# Fitting a nanobody to the helical face of a DUF1798 protein

The site on this DUF1798 family protein from Bacilli posed a problem of mixed chemistry. Its helices displayed aromatic and aliphatic side chains among glutamates and lysines, so a binder had to cover nonpolar surface while leaving nearby charges paired or in water.

Target sequence: MLVWKQTTKLIEECEQCVARFWQMREEDRTPDFYGEVKPHADEIHMLLTEWQQEANQWIHRHQPKYMHTQQIASVSEAMEQFVVQSFYKETSKKRFLDAIHSTSYTLKNVERLLKEATQDAIEETND

Starting nanobody (VHH, 112 residues): EVQLVESGGGLVQAGGSLRLSCVASGITIIDHLMAWYRQPPGNERDWVATIFKTAILYADSVKGRFTVSRDNAKNTLYLQMNSLEPEDTATYYCWDLRNGIWGQGTLVTVSS

Modelled complex:
């Protein structure tokens, strides 16, 4: 399922944001904006745009009780910000990590609901 | 069957030390992003520290006093807390990003 795979990739990006932030601080390094920040930010923006479209379509079709388009929008808004922030050693640690942890929690709940729906559909088809 | 169980909390005098443990079962935490949070009485949970592989980050309020480590053989995350202050009084939780789970917490009380 495409939206499930996209959700897993976004969870992995949350982890990579933490690793990147730590590495920038450990190395005391200023990023090359056009060489590394913008290309990665654009890639994640594309993934978020596609994910949001797929997730919203899935929500409209299945009308899940505990997943809403507002949560999808909130994840996208948060990730757009902290993906860029992860490149800069001057980023506030607390706000940055709180945003990642909160967004990761939401993404993990979405992933779990999608896995359950996929498993239920597969089991019914095999009967 | 994924569980995180915190322990090691208790009553300690200001200036003292405690080591908290977070034992994971049903998962291997070695490469997981893990965090420590704390919830002071009557307040929201507040970030303490995050570890992911070799990356370790601390809240400014605990930097230099608290140390995160892990023991791979015991599948356990530790929080060594030194120079404790009454403001450190809270229920401490560990958290696993990969599975989206919290432990039940361990209470630390620091008396003046």
């Amino acid at each position: 399922m495409l939206v499930w795979k996209q959700t897993t990739k976004l969870i992995e990006e949350c982890e990579q944001c933490v690793a990147r932030f730590w590495q920038m601080r450990e190395e005391d390094r200023t990023p090359d904006f056009y060489g590394e920040v913008k290309p990665h930010a654009d890639e994640i923006h594309m993934l978020l745009t596609e994910w949001q479209q797929e997730a919203n379509q899935w929500i409209h079709r299945h009308q899940p009780k505990y997943m809403h388009t507002q949560q999808i929008a909130s994840v996208s808004e948060a990730m757009e910000q902290f993906v860029v922030q992860s490149f800069y050693k001057e980023t506030s640690k607390k706000r940055f990590l709180d945003a990642i942890h909160s967004t990761s929690y939401t993404l993990k709940n979405v992933e779990r609901l999608l896995k359950e729906a996929t498993q239920d559909a597969i089991e019914e088809t095999n009967d | 069957e994924v569980q995180l169980v915190e322990s090691g909390g208790g009553l300690v005098q200001a200036g003292g030390s405690l080591r908290l443990s977070c034992v994971a079962s049903g998962i291997t935490i070695i490469d997981h992003l893990m965090a420590w949070y704390r919830q002071p009485p009557g307040n929201e949970r507040d970030w303490v520290a995050t570890i992911f592989k070799t990356a370790i980050l601390y809240a400014d309020s605990v930097k230099g006093r608290f140390t995160v480590s892990r023991d791979n053989a015991k599948n356990t995350l530790y929080l060594q807390m030194n120079s404790l202050e009454p403001e450190d009084t809270a229920t401490y939780y560990c958290w696993d990003l990969r599975n989206g789970i919290w432990g039940q917490g361990t209470l630390v009380t620091v008396s003046s």

All structures and binding outcomes here were predicted from modelled complexes, not measured. Numbering runs sequentially along each chain and follows no antibody scheme. Each variant was made from the current lead, initially the starting design, and compared with it.

## 1. A55K/I56K

Two CDR2 residues became lysine: Ala55, which rested against the target's Trp22, and Ile56, which only grazed it. Predicted binding dropped, and the starting design remained the lead. The variant could not be placed reliably on the target. Two long, charged side chains may have suited this aromatic patch poorly, though neither was tested alone.

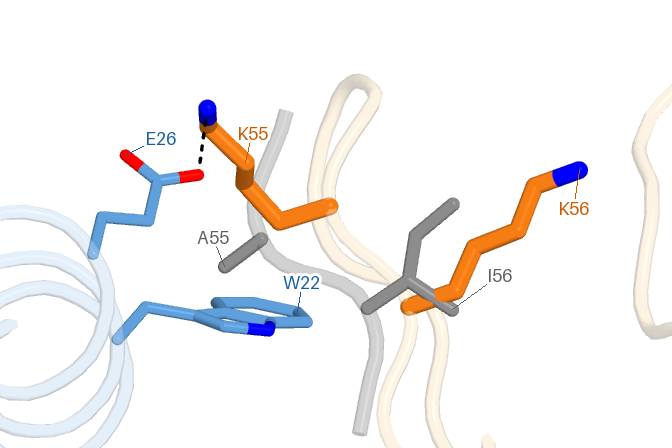
The A55K/I56K edits near target Trp22 and Glu26, with old side chains in gray, new ones in orange and target residues in blue. Throughout, dashed lines are the polar contacts of just the one model drawn; the text counts only contacts that most of the models share.

## 2. F52Y/G100A

The binder's Phe52, in CDR2, lay against target Glu15 and Ala19, while Gly100, in CDR3, brushed target Tyr105, Lys108 and Arg112. With tyrosine and alanine in their places, the modelled interaction suffered, and the pair was dropped. No dependable structure emerged to explain the cost of an added hydroxyl and methyl.

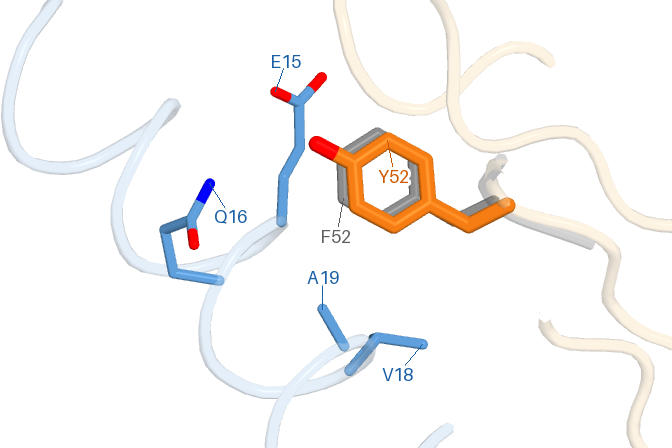
The F52Y edit beside target Glu15, Gln16, Val18 and Ala19.

## 3. W95L

Leucine replaced CDR3's Trp95, which leaned on the target's His101. This edit was expected to lower affinity sharply and was not kept. The binding geometry became uncertain, leaving open whether leucine fitted the interface poorly or disturbed the base of the loop.

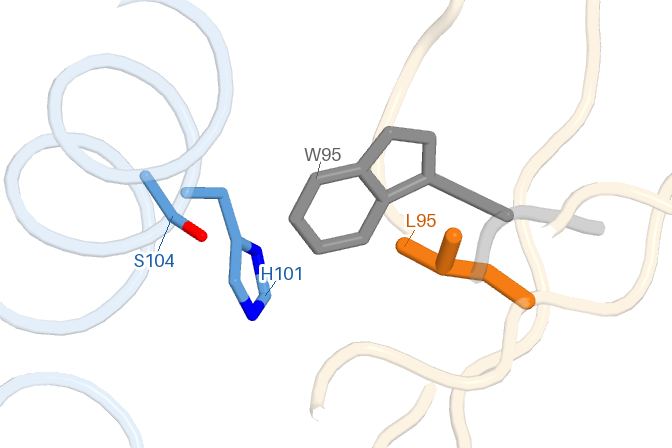
The W95L edit with target His101 and Ser104.

## 4. F52L/L57W

In CDR2, leucine replaced Phe52, which touched target Glu15 and Ala19, and tryptophan replaced Leu57, which touched target Phe21, Trp22 and Leu97. Predicted affinity went up, and this variant became the current lead.

The binder shifted on the target. Its Trp57 covered target Ala19, Trp22 and Gln23 and hydrogen-bonded to Gln23, while its Leu52 made only glancing contact. Binder Trp47 and Thr50 now met target Trp22, and binder Leu33 gained a backbone hydrogen bond with target Glu15. The framework lost its Tyr37 hydrogen bond, Asp46 salt bridge and Trp47 contact with target Asp98, Lys94 and Lys93, respectively. An indole, offering both a broad face and a hydrogen-bond donor, plausibly suited this patch, but the two edits were not separated.

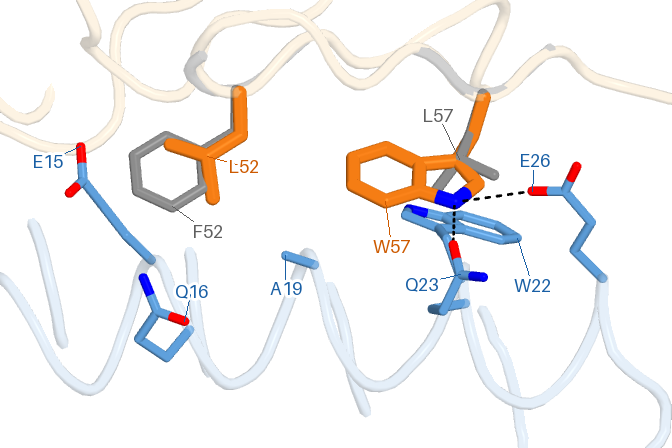
The F52L/L57W edits near target Glu15, Ala19, Trp22 and Gln23, with the earlier binder laid onto the variant's pose.

## 5. K53R

Lys53 in CDR2, which had no lasting contact with the target, became arginine. The complex was predicted to bind far less tightly than the current lead, so lysine stayed. No clear binding mode was found, and the contacts did not explain why an edit that preserved the charge cost so much.

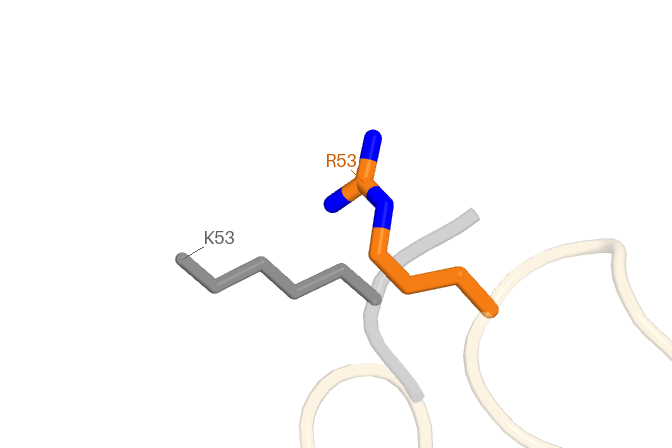
The K53R edit, with no target residue near enough to be drawn.

## 6. W95N/G100A

In CDR3, Trp95, still against target His101, became asparagine, and Gly100, just reaching target Tyr105, became alanine. Computed binding rose greatly, and both edits were carried forward.

Asn95 only skimmed His101, whereas Ala100 settled against Tyr105. The binder's Leu33 gained contact with target Ala19, and its Leu97 traded target Cys14 for Ile100 and His101. The new methyl may have added packing and steadied the loop, while the smaller residue 95 may have let it sit differently. Neither edit could take sole credit: G100A had been part of a losing pair, and shrinking Trp95 to leucine had fared badly.

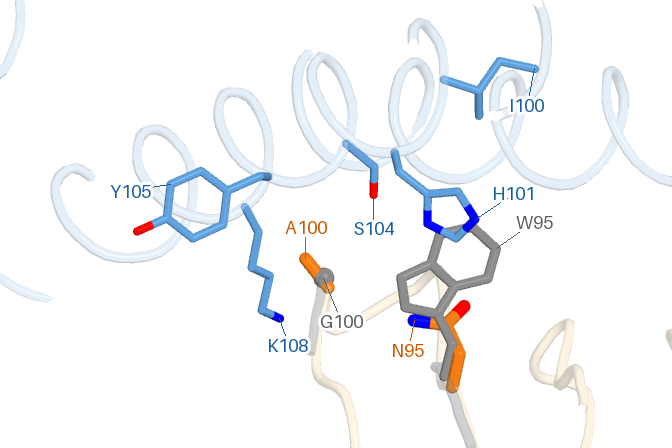
The W95N/G100A edits with target Ile100, His101, Ser104, Tyr105 and Lys108.

## 7. W57H

Histidine replaced the binder's Trp57, which by now spanned target Ala19, Trp22, Gln23 and Glu26 and hydrogen-bonded to Gln23. The predicted interaction suffered badly, and tryptophan was retained.

His57 still touched Trp22 and Glu26 and hydrogen-bonded to the latter, but no longer reached Ala19 or Gln23. Binder Leu33 and Leu97 lost their packing against target Ala19 and Ser104, respectively, and binder Asp96 came near the like charge of target Glu15. The smaller ring probably covered too little of the helix.

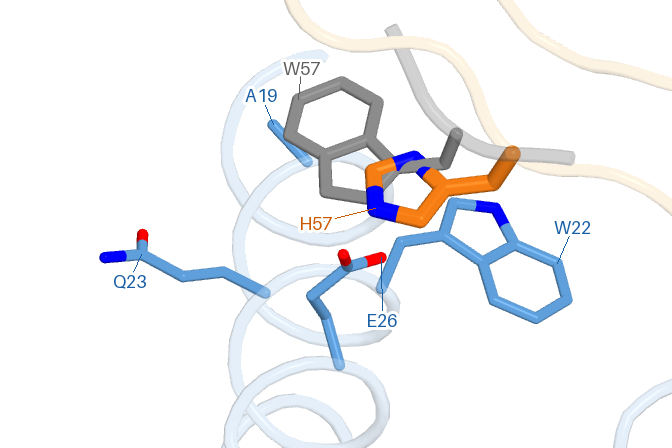
The W57H edit against target Ala19, Trp22, Gln23 and Glu26.

## 8. L33V/L97V

Two binder leucines became valine. Leu33 in CDR1 contacted target Glu15, Val18 and Ala19, and Leu97 in CDR3 lay among target Glu15, Val18, Ile100, His101 and Ser104. The edits were expected to lower affinity greatly and were discarded. The model gave no trustworthy arrangement. Valine is shorter and branches nearer the backbone, so it may have fallen short at either position.

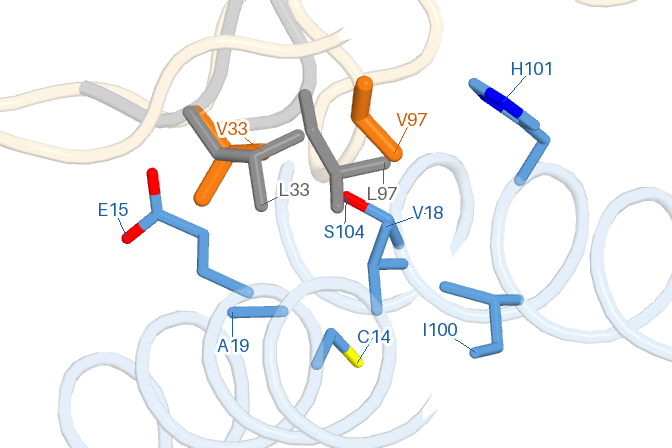
The L33V/L97V edits, laid onto the earlier pose, near target Glu15, Val18, Ala19, Ile100 and His101.

## 9. N99F

Asn99 in CDR3, which lay along target Lys108 and hydrogen-bonded to it, became phenylalanine. Predicted affinity went down steeply, leaving the lead unchanged. The new contacts could not be established, but a phenyl ring lacks the amide oxygen that can accept a hydrogen bond from lysine, a likely part of the cost.

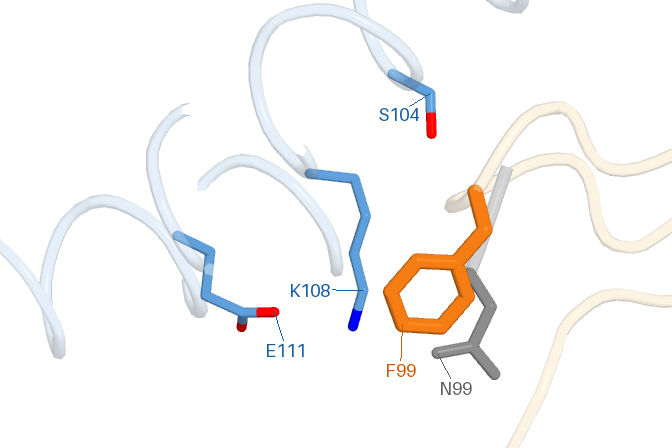
The N99F edit, laid onto the earlier pose, with target Ser104, Lys108 and Glu111.

## 10. N95Q/N99I

The binder's Asn95, in faint contact with target His101, became glutamine, and Asn99, the partner of target Lys108, became isoleucine. The modelled complex bound far less tightly than the current lead, and both asparagines stayed. Its geometry was unresolved. The result fitted a need for a polar residue at 99, although lengthening residue 95 could also have mattered.

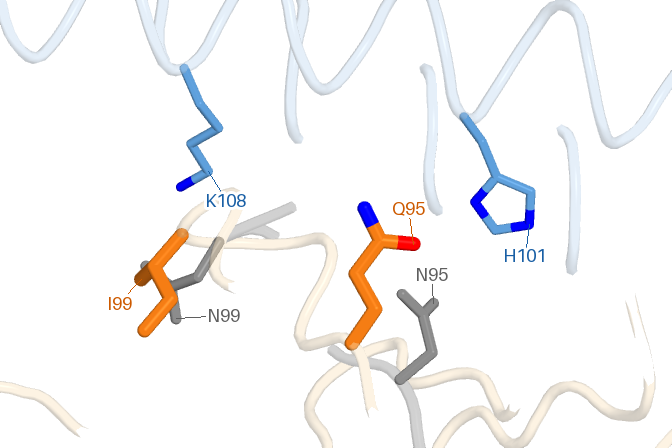
The N95Q/N99I edits with target His101 and Lys108.

## 11. L97A

Alanine replaced the binder's Leu97, which reached between target Glu15 and Val18 on one side and Ile100, His101 and Ser104 on the other. Predicted binding dropped heavily, and leucine was kept. Although the variant had no reliable placement, this single edit suggested that leucine's bulk filled a space between helices that a methyl could not.

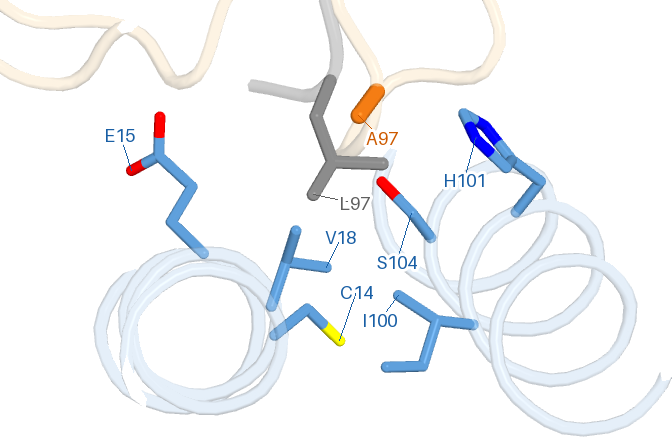
The L97A edit, laid onto the earlier pose, among target Cys14, Glu15, Val18, Ile100, His101 and Ser104.

## 12. L33Y/A100V

Binder Leu33, over target Glu15, Val18 and Ala19, became tyrosine, and Ala100, against target Tyr105, became valine. The computed interaction suffered severely, and neither edit was adopted. How the variant would sit was unclear. Both edits enlarged residues already in contact, so crowding at either was plausible.

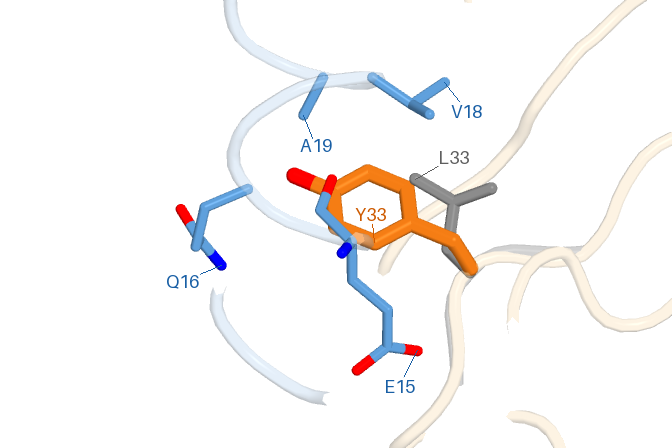
The L33Y edit, laid onto the earlier pose, beside target Glu15, Gln16, Val18 and Ala19.

## 13. T50R/A100G

Arginine replaced CDR2's Thr50, which touched target Trp22, and binder Ala100, next to target Tyr105, reverted to glycine. The pair was expected to lower affinity substantially and was set aside. No convincing complex formed in the model. Arginine may have been too large, or the loss of alanine's methyl may have loosened CDR3.

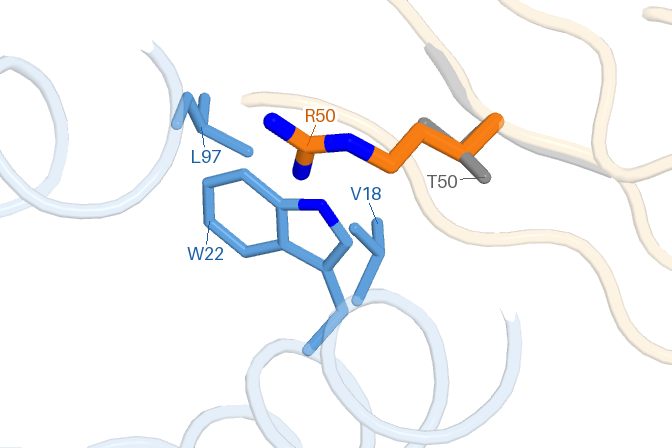
The T50R edit, laid onto the earlier pose, with target Val18, Trp22 and Leu97.

## 14. L97Q/R98K

In CDR3, Leu97, seated by target Val18 and Ile100, became glutamine, and Arg98, salt-bridged to target Glu15, became lysine. Predicted affinity went far down, and the lead held. With no settled structure, either of two costs seemed possible: burying a polar amide on nonpolar surface, or losing the broad guanidinium group that pairs well with a carboxylate.

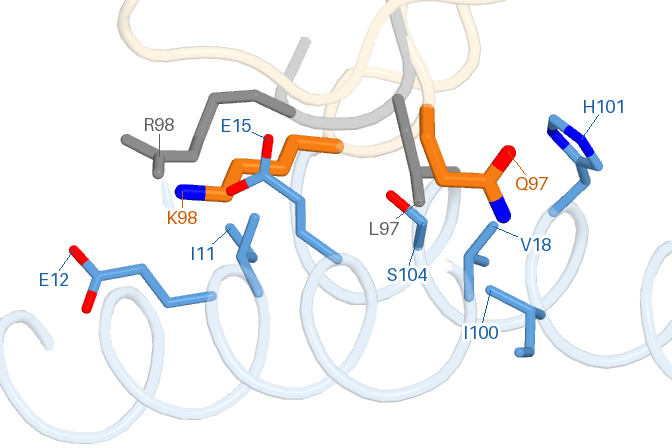
The L97Q/R98K edits, laid onto the earlier pose, near target Glu15, Val18, Ile100 and His101.

## 15. T50F/R98Y

Aromatic residues replaced binder Thr50, beside target Trp22, and Arg98, paired with target Glu15. The complex was computed to bind much less tightly than the current lead, and the variant was dropped. Its contacts remained uncertain. Tyrosine could not preserve the salt bridge, and phenylalanine may have crowded Trp22.

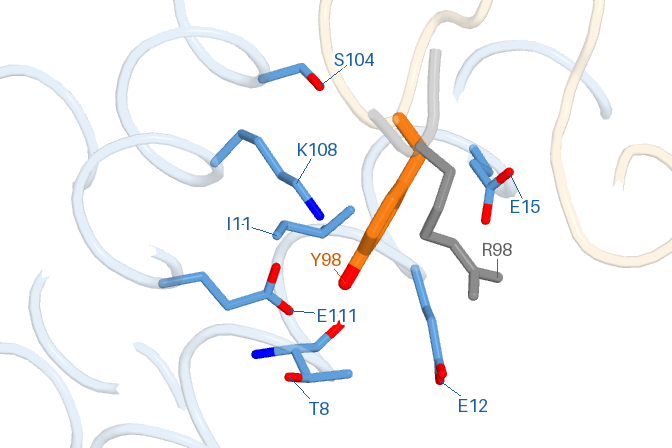
The R98Y edit, laid onto the earlier pose, near target Ile11, Glu12, Glu15 and Lys108.

## 16. R98D

Aspartate replaced binder Arg98, reversing the charge that faced target Glu15. Modelled binding dropped sharply, so arginine stayed. No credible docking resulted. The edit probably exchanged a salt bridge for repulsion, consistent with the poor showing of both other variants that removed Arg98.

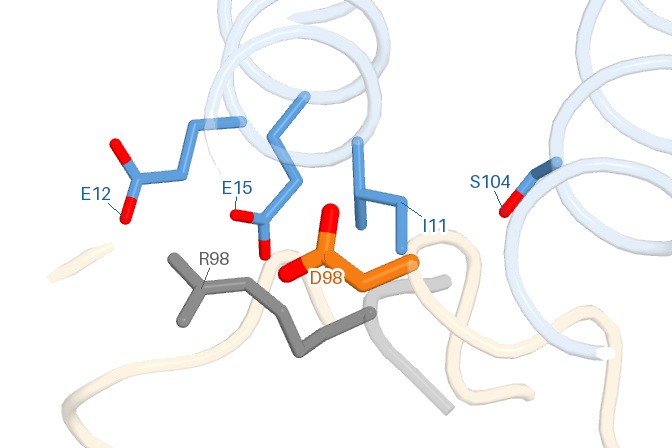
The R98D edit, laid onto the earlier pose, with target Ile11, Glu12, Glu15 and Ser104.

## 17. L52Y

Tyrosine replaced CDR2's Leu52, which lightly brushed target Gln16 and Ala19. The predicted interaction benefited, and this variant became the current lead.

Tyr52 lay against target Glu15 and Ala19, as the original phenylalanine had, suggesting that a ring reached surface that leucine missed. Tyrosine had also appeared here in the unsuccessful F52Y/G100A variant, but that design lacked Trp57 and Asn95. The value of a residue apparently depended on its surroundings.

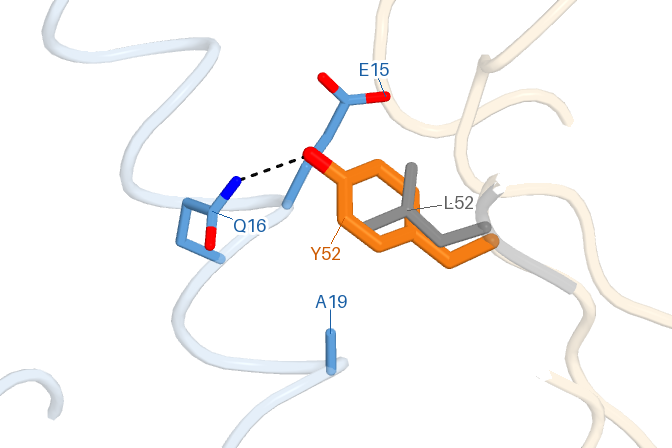
The L52Y edit beside target Glu15, Gln16 and Ala19.

## 18. A100N

Binder Ala100, now touching target Tyr105 and Lys108, became asparagine. The edit was expected to lower affinity and was not kept.

Asn100 contacted target Ser104 and Tyr105 but not Lys108. In the framework, Tyr37 lost its hydrogen bond and packing with target His101, and Glu44 no longer pressed against target Lys94. The larger, polar side chain may have nudged the binder away from these neighbours.

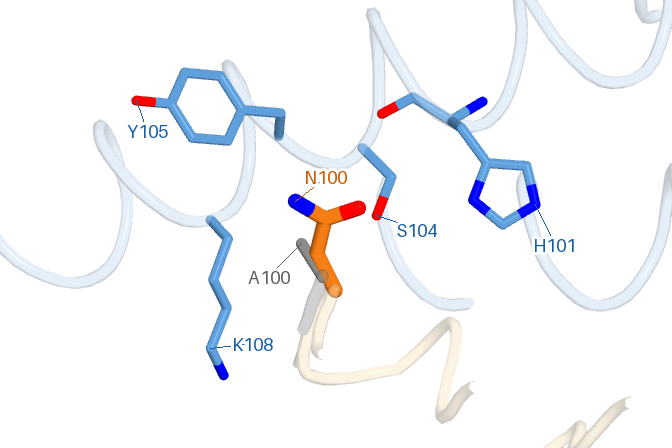
The A100N edit with target His101, Ser104, Tyr105 and Lys108.

## What the target wants from a binder

The best design was variant 17, which carried F52Y/L57W/W95N/G100A relative to the start and was predicted to bind far better than it, with a confidently modelled interface.

Final sequence: EVQLVESGGGLVQAGGSLRLSCVASGITIIDHLMAWYRQPPGNERDWVATIYKTAIWYADSVKGRFTVSRDNAKNTLYLQMNSLEPEDTATYYCNDLRNAIWGQGTLVTVSS

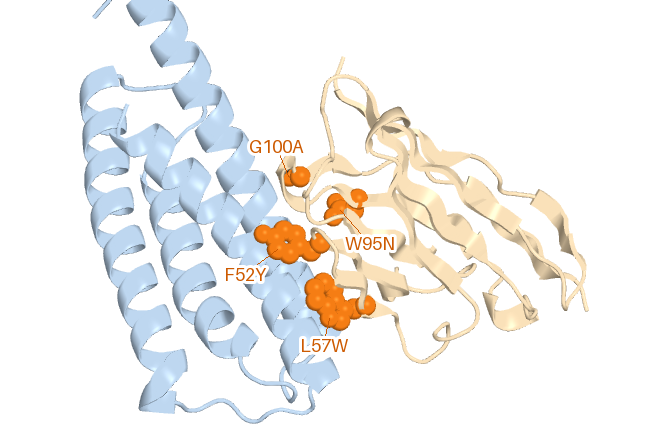
The whole final complex, with the target in pale blue, the binder in pale orange and side chains that differ from the start as orange spheres.

The predictions favored a nonpolar centre, with binder Leu33 over target Glu15, Val18 and Ala19, and binder Leu97 reaching from target Cys14 and Glu15 to Ile100, His101 and Ser104. In CDR2 they favored large rings: Tyr52 against target Glu15 and Ala19, and Trp57 across target Ala19 and Trp22, hydrogen-bonding to Gln23 and Glu26.

In CDR3 they favored matched polar partners, Arg98 for target Glu15 and Asn99 for target Lys108, along with a small Ala100 against target Tyr105, introduced together with Asn95. The framework added contacts that no edit tested directly: Tyr37 and Trp102 with target His101, Trp47 with target Trp22 and Leu97, and a salt bridge from Glu44 to target Lys94.

Single edits argued against shrinking binder Trp57 or Leu97, reversing the charge at 98, or placing phenylalanine at 99, asparagine at 100 or, for unexplained reasons, arginine at 53 or leucine at 95. Paired edits suggested, less firmly, avoiding bulk at 50 and a change of size at 33.